The target was a MarR-family transcriptional regulator from Bacillota, possibly a single domain of the protein, and the binder was a 121-residue nanobody.

Target sequence: MDNTKEIDNIDKRYHVFGMLFLLSNKLEALGNNFLGELTTKQWFFMLILMNFFKEPPTLSELALEIGTSHQNAKQIAIKLEEKGFLVVKKDTKDKRVLRLTPTNKIEKYVKLRKDKDHFFIEKFFNVLTKEEVKNIYESFTKLLDNIKVIENKFL

Starting nanobody: QVQLQESGGGLVQPGGSLRLSCAASGRTPGKEIASWFRQAPGKEREFVAVAENFFGYDFYADSVQGRFTVSRDDAKNTVYLQMNSLKPEDTAVYYCAILAPLRALRPYTYWGQGTQVTVSS

Computed backbone of the complex, before any changes:
């Protein structure tokens, strides 16, 4: 029996699925040592806050976009407020609701990080062709869209 | 939906300057990332500049670094490309592009029609 041919026929989708979790864990650990005063989770929290909302979101809205619990998002927001990156304020219409506003500190942080962050992105992706990066981008976009379909039908 | 209109192209001598504008109409739910691309005759479309990329900073292709400056006027919903010290190699159709960040079912890049820049003595 030729086990090499069986291995060649293995559905790579299961391997790719596992690789997503492995890459996420390794990139988080790397970021915790690379990003200076922010942890990887804090950096990602600020990235979503800066890019996914034109107006200051509620804590619950941000937690939903990140895919984390309200309690976990609150813990991250408290740490970021302690570091001066955002302000947590009660909503003007509903005082039970918390809204998140970035401070100028994140703009200063981003400016100082520009060269380091660009260099990392170049190094991380330099083993891939331009076409491979495009294909990954398009495929991840489709998978992210399909998560919503799965949630609506199965969960 | 977003519609894009570039303007400001034309004929200029080497060493000259032009300022391109990209006026956007319409809205997306998140922050739009505005970029400039160009395509010379017989070549692939190539990146030129981005205003405040996903990580929050401006970025330029090596070939234009120090000569081109991208800027925004949020009140006018317009992105600019200031092109200084122009060279014949900068001759191309320049395109504005908007990338809508992931909150929709699918991210979408909106493209303008392009504006011709010709650098010739």
């Amino acid at each position: 029996m030729d086990n090499t041919k069986e291995i060649d026929n293995i559905d790579k989708r299961y391997h790719v699925f596992g690789m997503l979790f492995l890459l996420s864990n390794k990139l988080e650990a790397l970021g915790n040592n690379f990003l200076g005063e922010l942890t990887t989770k804090q950096w990602f929290f600020m990235l979503i806050l800066m890019n996914f909302f034109k107006e200051p979101p509620t804590l619950s809205e941000l937690a939903l976009e990140i895919g984390t619990s309200h309690q976990n998002a609150k813990q991250i927001a408290i740490k970021l407020e302690e570091k001066g990156f955002l302000v947590v304020k009660k909503d003007t219409k509903d005082k039970r609701v918390l809204r998140l506003t970035p401070t100028n500190k994140i703009e200063k942080y981003v400016k100082l990080r520009k060269d380091k962050d660009h260099f990392f992105i170049e190094k991380f992706f330099n083993v891939l062709t331009k076409e491979e990066v495009k294909n990954i981008y398009e495929s991840f976009t489709k998978l992210l869209d399909n998560i919503k379909v799965i949630e609506n039908k199965f969960l | 939906q977003v519609q894009l209109q570039e303007s400001g192209g034309g004929l200029v001598q080497p060493g000259g300057s032009l300022r391109l504008s990209c006026a956007a109409s319409g809205r997306t739910p998140g922050k739009e990332i505005a970029s400039w691309f160009r395509q010379a005759p017989g070549k692939e479309r190539e990146f030129v500049a981005v205003a405040e990329n996903f990580f929050g900073y401006d970025f330029y292709a090596d070939s234009v670094q120090g000569r081109f400056t991208v800027s925004r006027d949020d009140a006018k919903n317009t992105v600019y490309l200031q092109m200084n010290s122009l060279k014949p190699e900068d001759t191309a159709v320049y395109y504005c592009a908007i990338l809508a960040p992931l909150r929709a079912l699918r991210p979408y890049t909106y493209w303008g029609q392009g504006t011709q820049v010709t650098v010739s003595s």

The site was mostly helical. It included nonpolar target residues such as Trp43, Leu47 and Phe52, the polar Asn51, and charged residues such as Lys54, Glu65, Lys114 and Asp145. Residues were numbered sequentially along each chain, with no antibody numbering scheme.

Nothing was measured at the bench: all structures were computed, and each effect was judged from the modelled interface. Every mutant was built from and compared with the baseline, meaning the best design up to that point.

## Mutant 1: K31N

With K31N in CDR1, the nanobody was predicted to bind more weakly. Its Lys31 had rested against target Asn51, and their backbones had shared a hydrogen bond. The mutant had no reliable docked structure. Asparagine keeps the same backbone groups, so the loss of side-chain length or charge may have mattered.

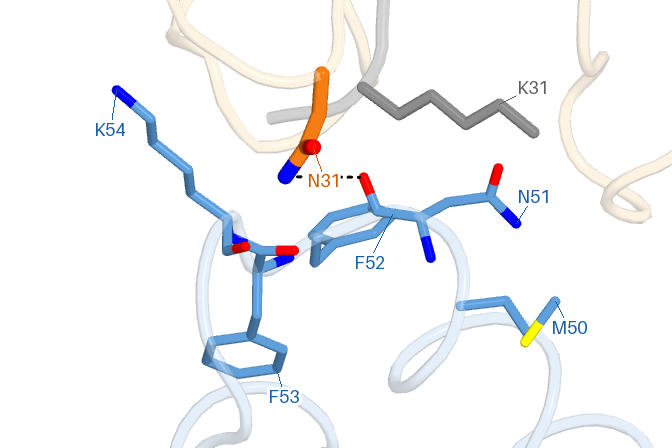
K31N near target Asn51 and Phe52, with the old side chain gray, the new one orange and target residues blue. The close-ups each come from a single predicted structure, whose polar contacts are dashed; the text counts only contacts that most of the models share.

## Mutant 2: K31N and N53T

Pairing K31N with N53T in CDR2 also gave weaker predicted binding. Binder Asn53 had only grazed target Asn51. The placement remained uncertain, so threonine evidently did not make up for the change at position 31.

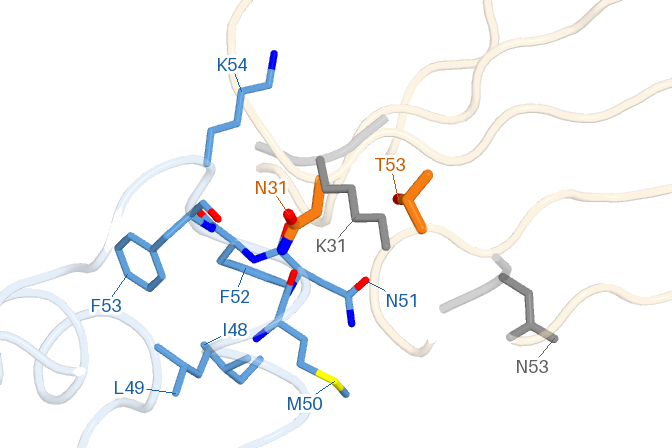
K31N and N53T overlaid on the baseline pose, near target Met50, Asn51 and Phe52.

## Mutant 3: F55I and D58E

The CDR2 replacements F55I and D58E were predicted to loosen binding. Binder Phe55 had lain against target Trp43, Leu47 and Ile121, while the backbone of binder Asp58 had hydrogen-bonded to target Lys114. No dependable pose emerged. Isoleucine may have covered that nonpolar patch less well than a flat ring, though the longer acid could also have contributed.

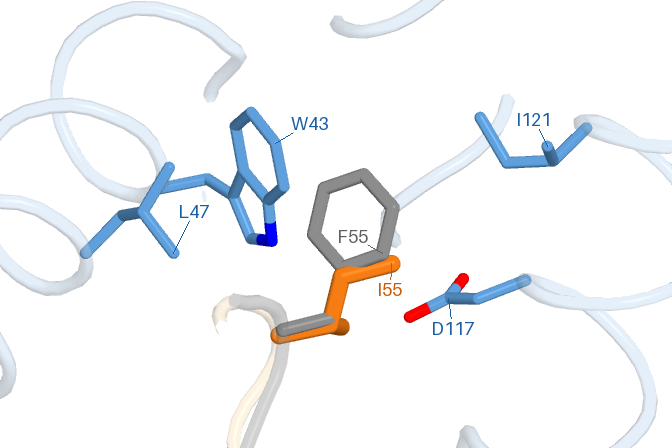
F55I beside target Trp43, Leu47 and Ile121.

## Mutant 4: F55G and Y57K

Predicted binding weakened with F55G and Y57K. Both removed CDR2 rings, Phe55 from the target's Trp43 patch and Tyr57 from target Val110 and Lys114. The new arrangement was unresolved, but glycine offers no side chain for packing, and lysine could have been repelled by Lys114.

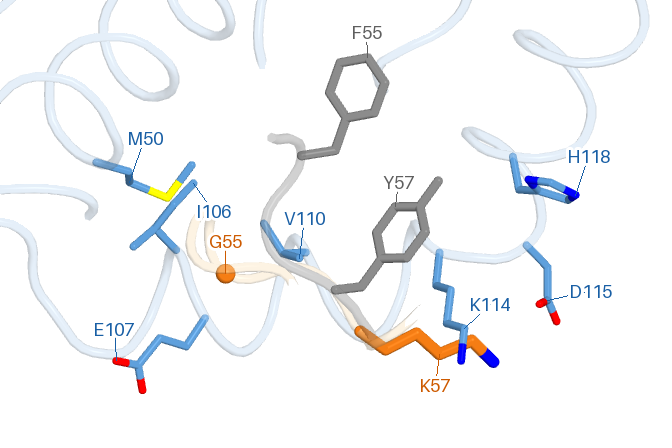
F55G and Y57K overlaid on the baseline pose, with target Val110, Lys114 and His118.

## Mutant 5: Y57M

Y57M alone was predicted to bind more weakly, and the complex could not be modelled with confidence. Flexible methionine apparently could not stand in for the binder's tyrosine against target Val110 and Lys114, suggesting that the ring or its hydroxyl mattered.

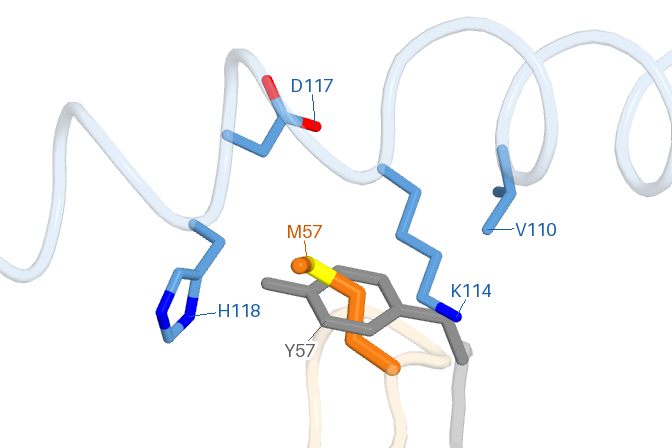
Y57M near target Val110, Lys114 and His118.

## Mutant 6: K31S and F54I

Together, K31S and F54I lowered the predicted affinity. Binder Phe54 in CDR2 had covered target Leu47, Asn51 and Phe52, with a backbone hydrogen bond to Asn51. Both replacements shrank side chains around Asn51, a plausible cost, but no trustworthy pose was available and their effects could not be separated.

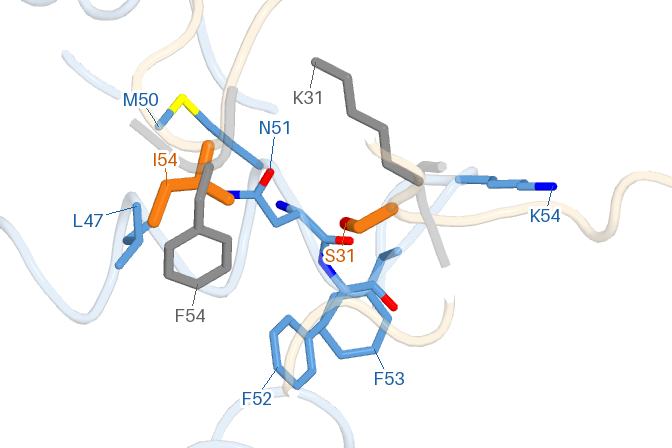
K31S and F54I overlaid on the baseline pose, around target Leu47, Asn51 and Phe52.

## Mutant 7: F54G and R106I

The mutant carrying F54G and R106I was expected to bind more weakly. Glycine removed the binder's ring from target Leu47 and Phe52, and isoleucine removed a positive CDR3 side chain that had touched target Asp145. Either loss might explain the result, and the docking was too uncertain to say more.

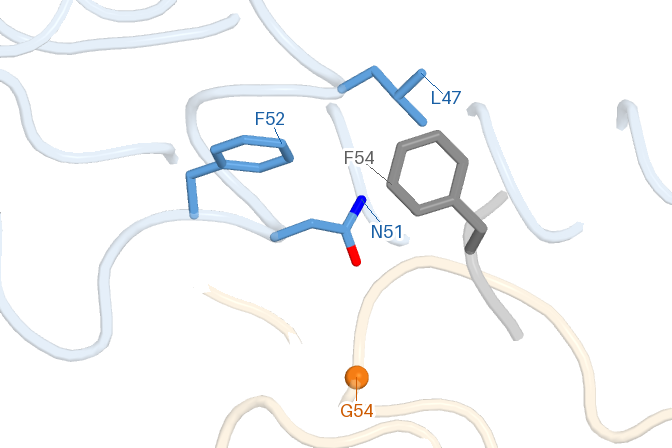
F54G overlaid on the baseline pose, beside target Leu47, Asn51 and Phe52.

## Mutant 8: F55R and L105K

Weaker binding was predicted for F55R with L105K. Binder Phe55 had occupied a nonpolar patch that would probably suit a charge poorly, whereas Leu105 in CDR3 had only brushed target Thr141. The pose was unreliable, and position 55 had again changed alongside another residue.

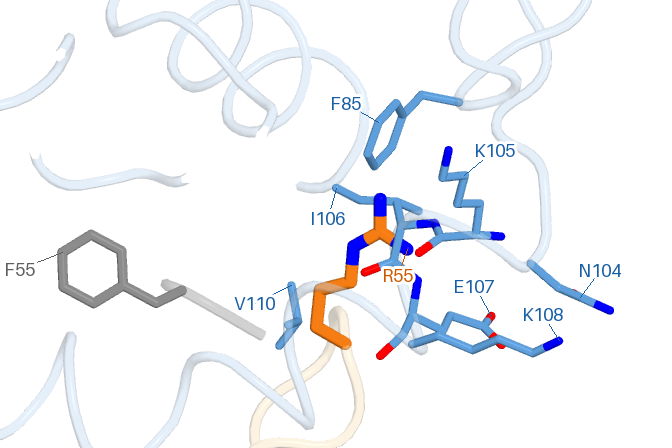
F55R overlaid on the baseline pose, with target Ile106, Glu107 and Val110 among the residues drawn.

## Mutant 9: L105I

L105I was predicted to bind more weakly, leaving the starting nanobody as the baseline. Binder Leu105 had made little contact and the isoleucine mutant had no convincing pose, so the contacts did not explain the outcome.

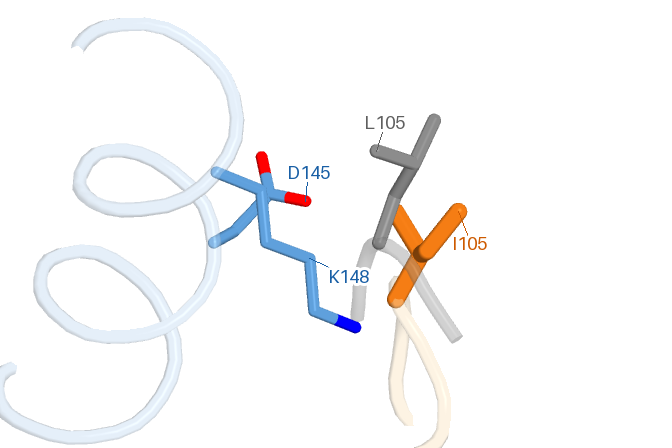
L105I with target Asp145 and Lys148.

## Mutant 10: P101Y

P101Y in CDR3 was predicted to bind more tightly and became the baseline. The binder's proline had hardly reached target Asn51 and Phe52, but tyrosine settled against Phe52. That aromatic contact probably helped, as might releasing proline's constraint on the loop. Binder Arg103 now lay near the similarly charged target Lys148.

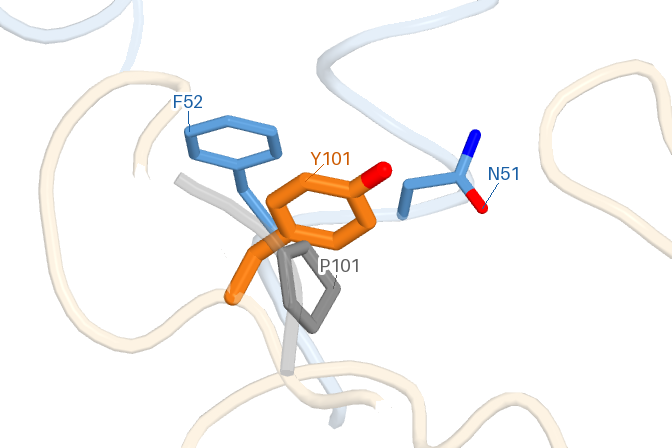
P101Y beside target Asn51 and Phe52.

## Mutant 11: Y101N and R103L

With Y101N and R103L, predicted binding was far weaker, and the baseline was kept. Leucine removed the binder's positive charge near target Lys148, but asparagine gave up the ring against target Phe52. Losing that ring was a plausible cause, although the replacements were not tested separately and no firm pose was found.

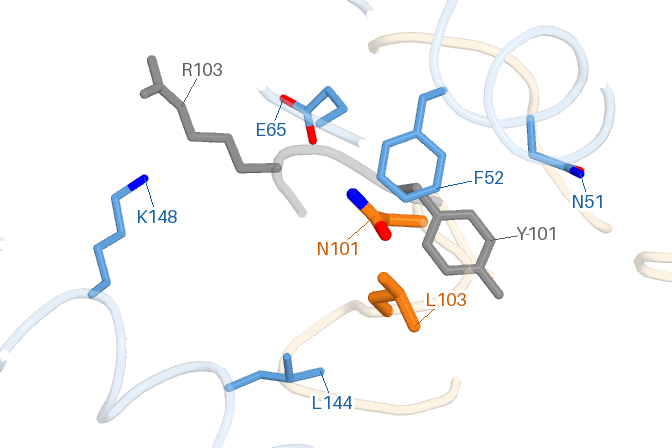
Y101N and R103L overlaid on the baseline pose, with target Phe52, Glu65 and Lys148.

## Mutant 12: A104G and L105F

The CDR3 pair A104G and L105F tightened predicted binding, and both were carried forward. Binder Ala104 had skimmed target Phe52 and Glu65, whereas the glycine backbone hydrogen-bonded to Glu65. Binder Leu105, by now resting on Phe52, gave way to a ring that also reached target Phe44 and Ile48. Greater backbone freedom and broader nonpolar packing could each have helped.

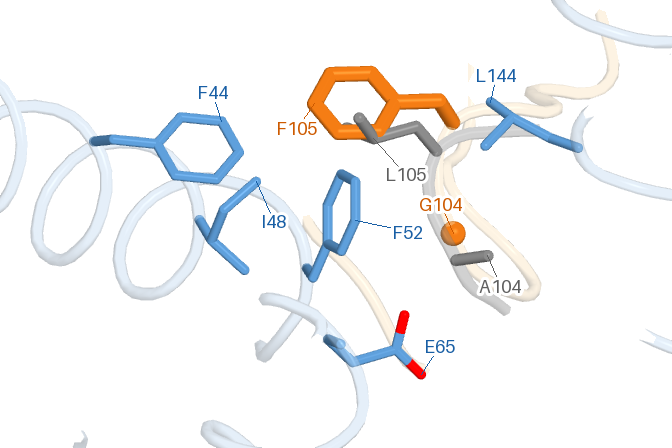
A104G and L105F with target Phe44, Ile48, Phe52 and Glu65.

## Mutant 13: G56L and R103E

Tighter binding was predicted for G56L with R103E, which became the baseline. Binder Gly56 in CDR2 had scarcely touched target Val110, while leucine nestled among target Leu47, Met50, Ile106 and Val110, apparently filling unused nonpolar space. Binder Glu103 made only marginal contact with target Lys148, but its charge was complementary. Neither replacement could be credited alone.

Elsewhere, the backbone of binder Phe105 gained a hydrogen bond to target Tyr137, and binder Lys31 lost its bond to the backbone of target Asn51.

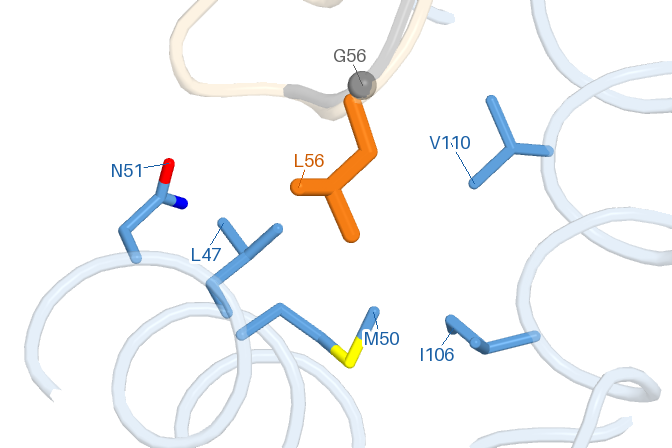
G56L among target Leu47, Met50, Ile106 and Val110.

## Mutant 14: F54L

F54L was predicted to bind more weakly and was dropped. The binder's leucine kept the packing and backbone hydrogen bond with target Asn51 but lost phenylalanine's contacts with target Leu47 and Phe52. Neighboring binder Leu56 also lost Leu47. Contacts gained by binder Gly104 with target Glu65 and binder Arg106 with target Asp145 did not compensate. In keeping with the isoleucine and glycine mutants, position 54 seemed to need the breadth of a ring.

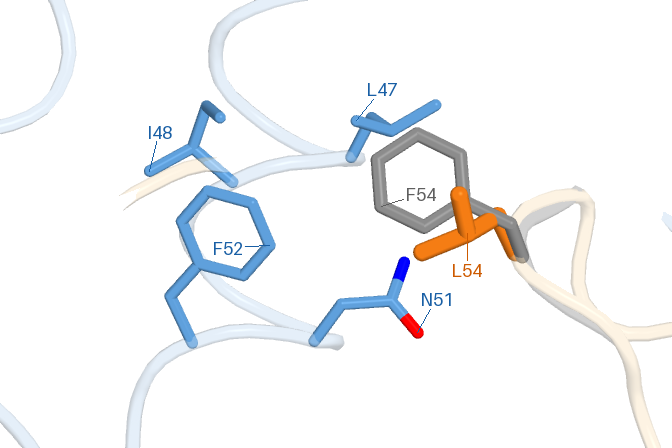
F54L beside target Leu47, Asn51 and Phe52.

## Mutant 15: P29R and K31R

In CDR1, P29R and K31R together raised the predicted affinity and were retained. Binder Pro29 had barely met target Lys54. Arg29 formed a salt bridge with target Glu65, lay against Phe53, and hydrogen-bonded to the backbones of Phe52 and Lys54.

Binder Lys31 had been touching target Asn51 and bonding to the backbone of Met50. Arg31 kept the packing, restored the bond to the Asn51 backbone and also bonded to its side chain. Unlike asparagine or serine, arginine preserved length and charge here. The richer polar network probably outweighed the loss of binder Phe105's bond to target Tyr137, though the individual contributions were unknown.

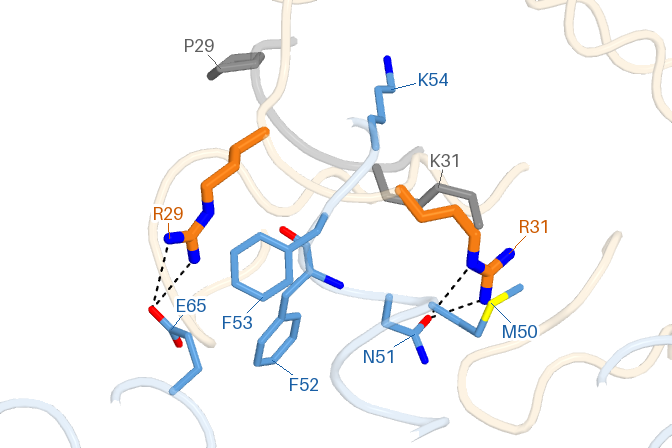
P29R and K31R with target Asn51, Phe52, Phe53, Lys54 and Glu65.

## Mutant 16: P107L

P107L in CDR3 was predicted to bind more tightly and was kept. The binder's proline had by then only slight contact with target Tyr137. Leucine leaned on that ring and hydrogen-bonded to the tyrosine through its backbone, and binder Phe105 regained its own bond there. Binder Arg29 lost its bond to target Phe52, and Phe105 lost contact with target Leu144. Firmer anchoring at Tyr137 probably outweighed these losses.

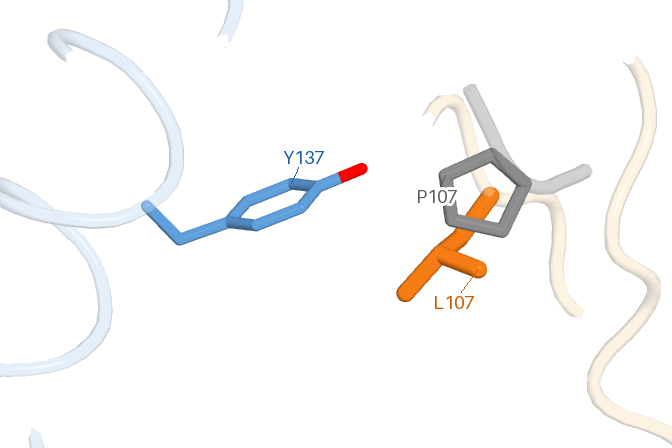
P107L beside target Tyr137.

## The resulting design

Mutant 16 was the best overall, carrying P29R, K31R, G56L, P101Y, R103E, A104G, L105F and P107L. It was predicted to bind far more tightly than the starting nanobody, with a confidently modelled interface.

Final nanobody: QVQLQESGGGLVQPGGSLRLSCAASGRTRGREIASWFRQAPGKEREFVAVAENFFLYDFYADSVQGRFTVSRDDAKNTVYLQMNSLKPEDTAVYYCAILAYLEGFRLYTYWGQGTQVTVSS

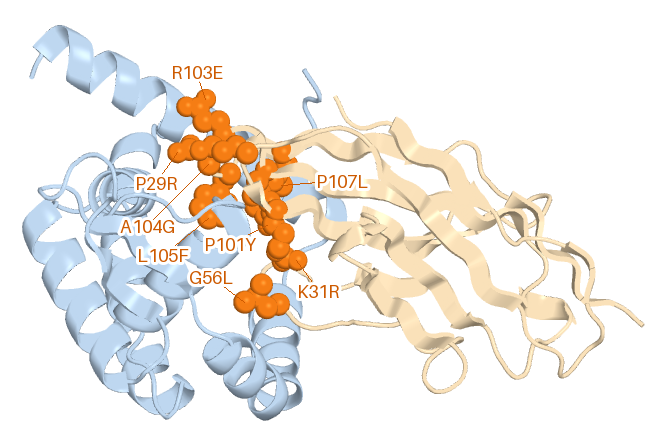
The final complex, with the target pale blue, the binder pale orange and side chains differing from the start as orange spheres.

## What the target wanted

The predictions favored a nonpolar core of binder side chains. In CDR2, Phe54, Phe55 and Leu56 surrounded target Leu47, while Tyr57 lay against target Lys114 and His118. In CDR3, Tyr101 and Phe105 met target Phe52, and Leu107 met target Tyr137.

Around that core, the models favored long polar side chains and matched charges: binder Arg31 at target Asn51, and salt bridges from binder Arg29, Glu32, Glu103 and Arg106 to target Glu65, Lys54, Lys148 and Asp145, respectively. Single replacements gave the clearest support for Phe54, Tyr57, Tyr101 and Leu107, while the rest relied on paired changes or modelled contacts.

The predictions argued against removing the rings at binder positions 54, 55, 57 and 101, shortening position 31, or placing isoleucine at 105. Most gains included giving a barely engaged proline or glycine a larger side chain suited to the target surface beside it.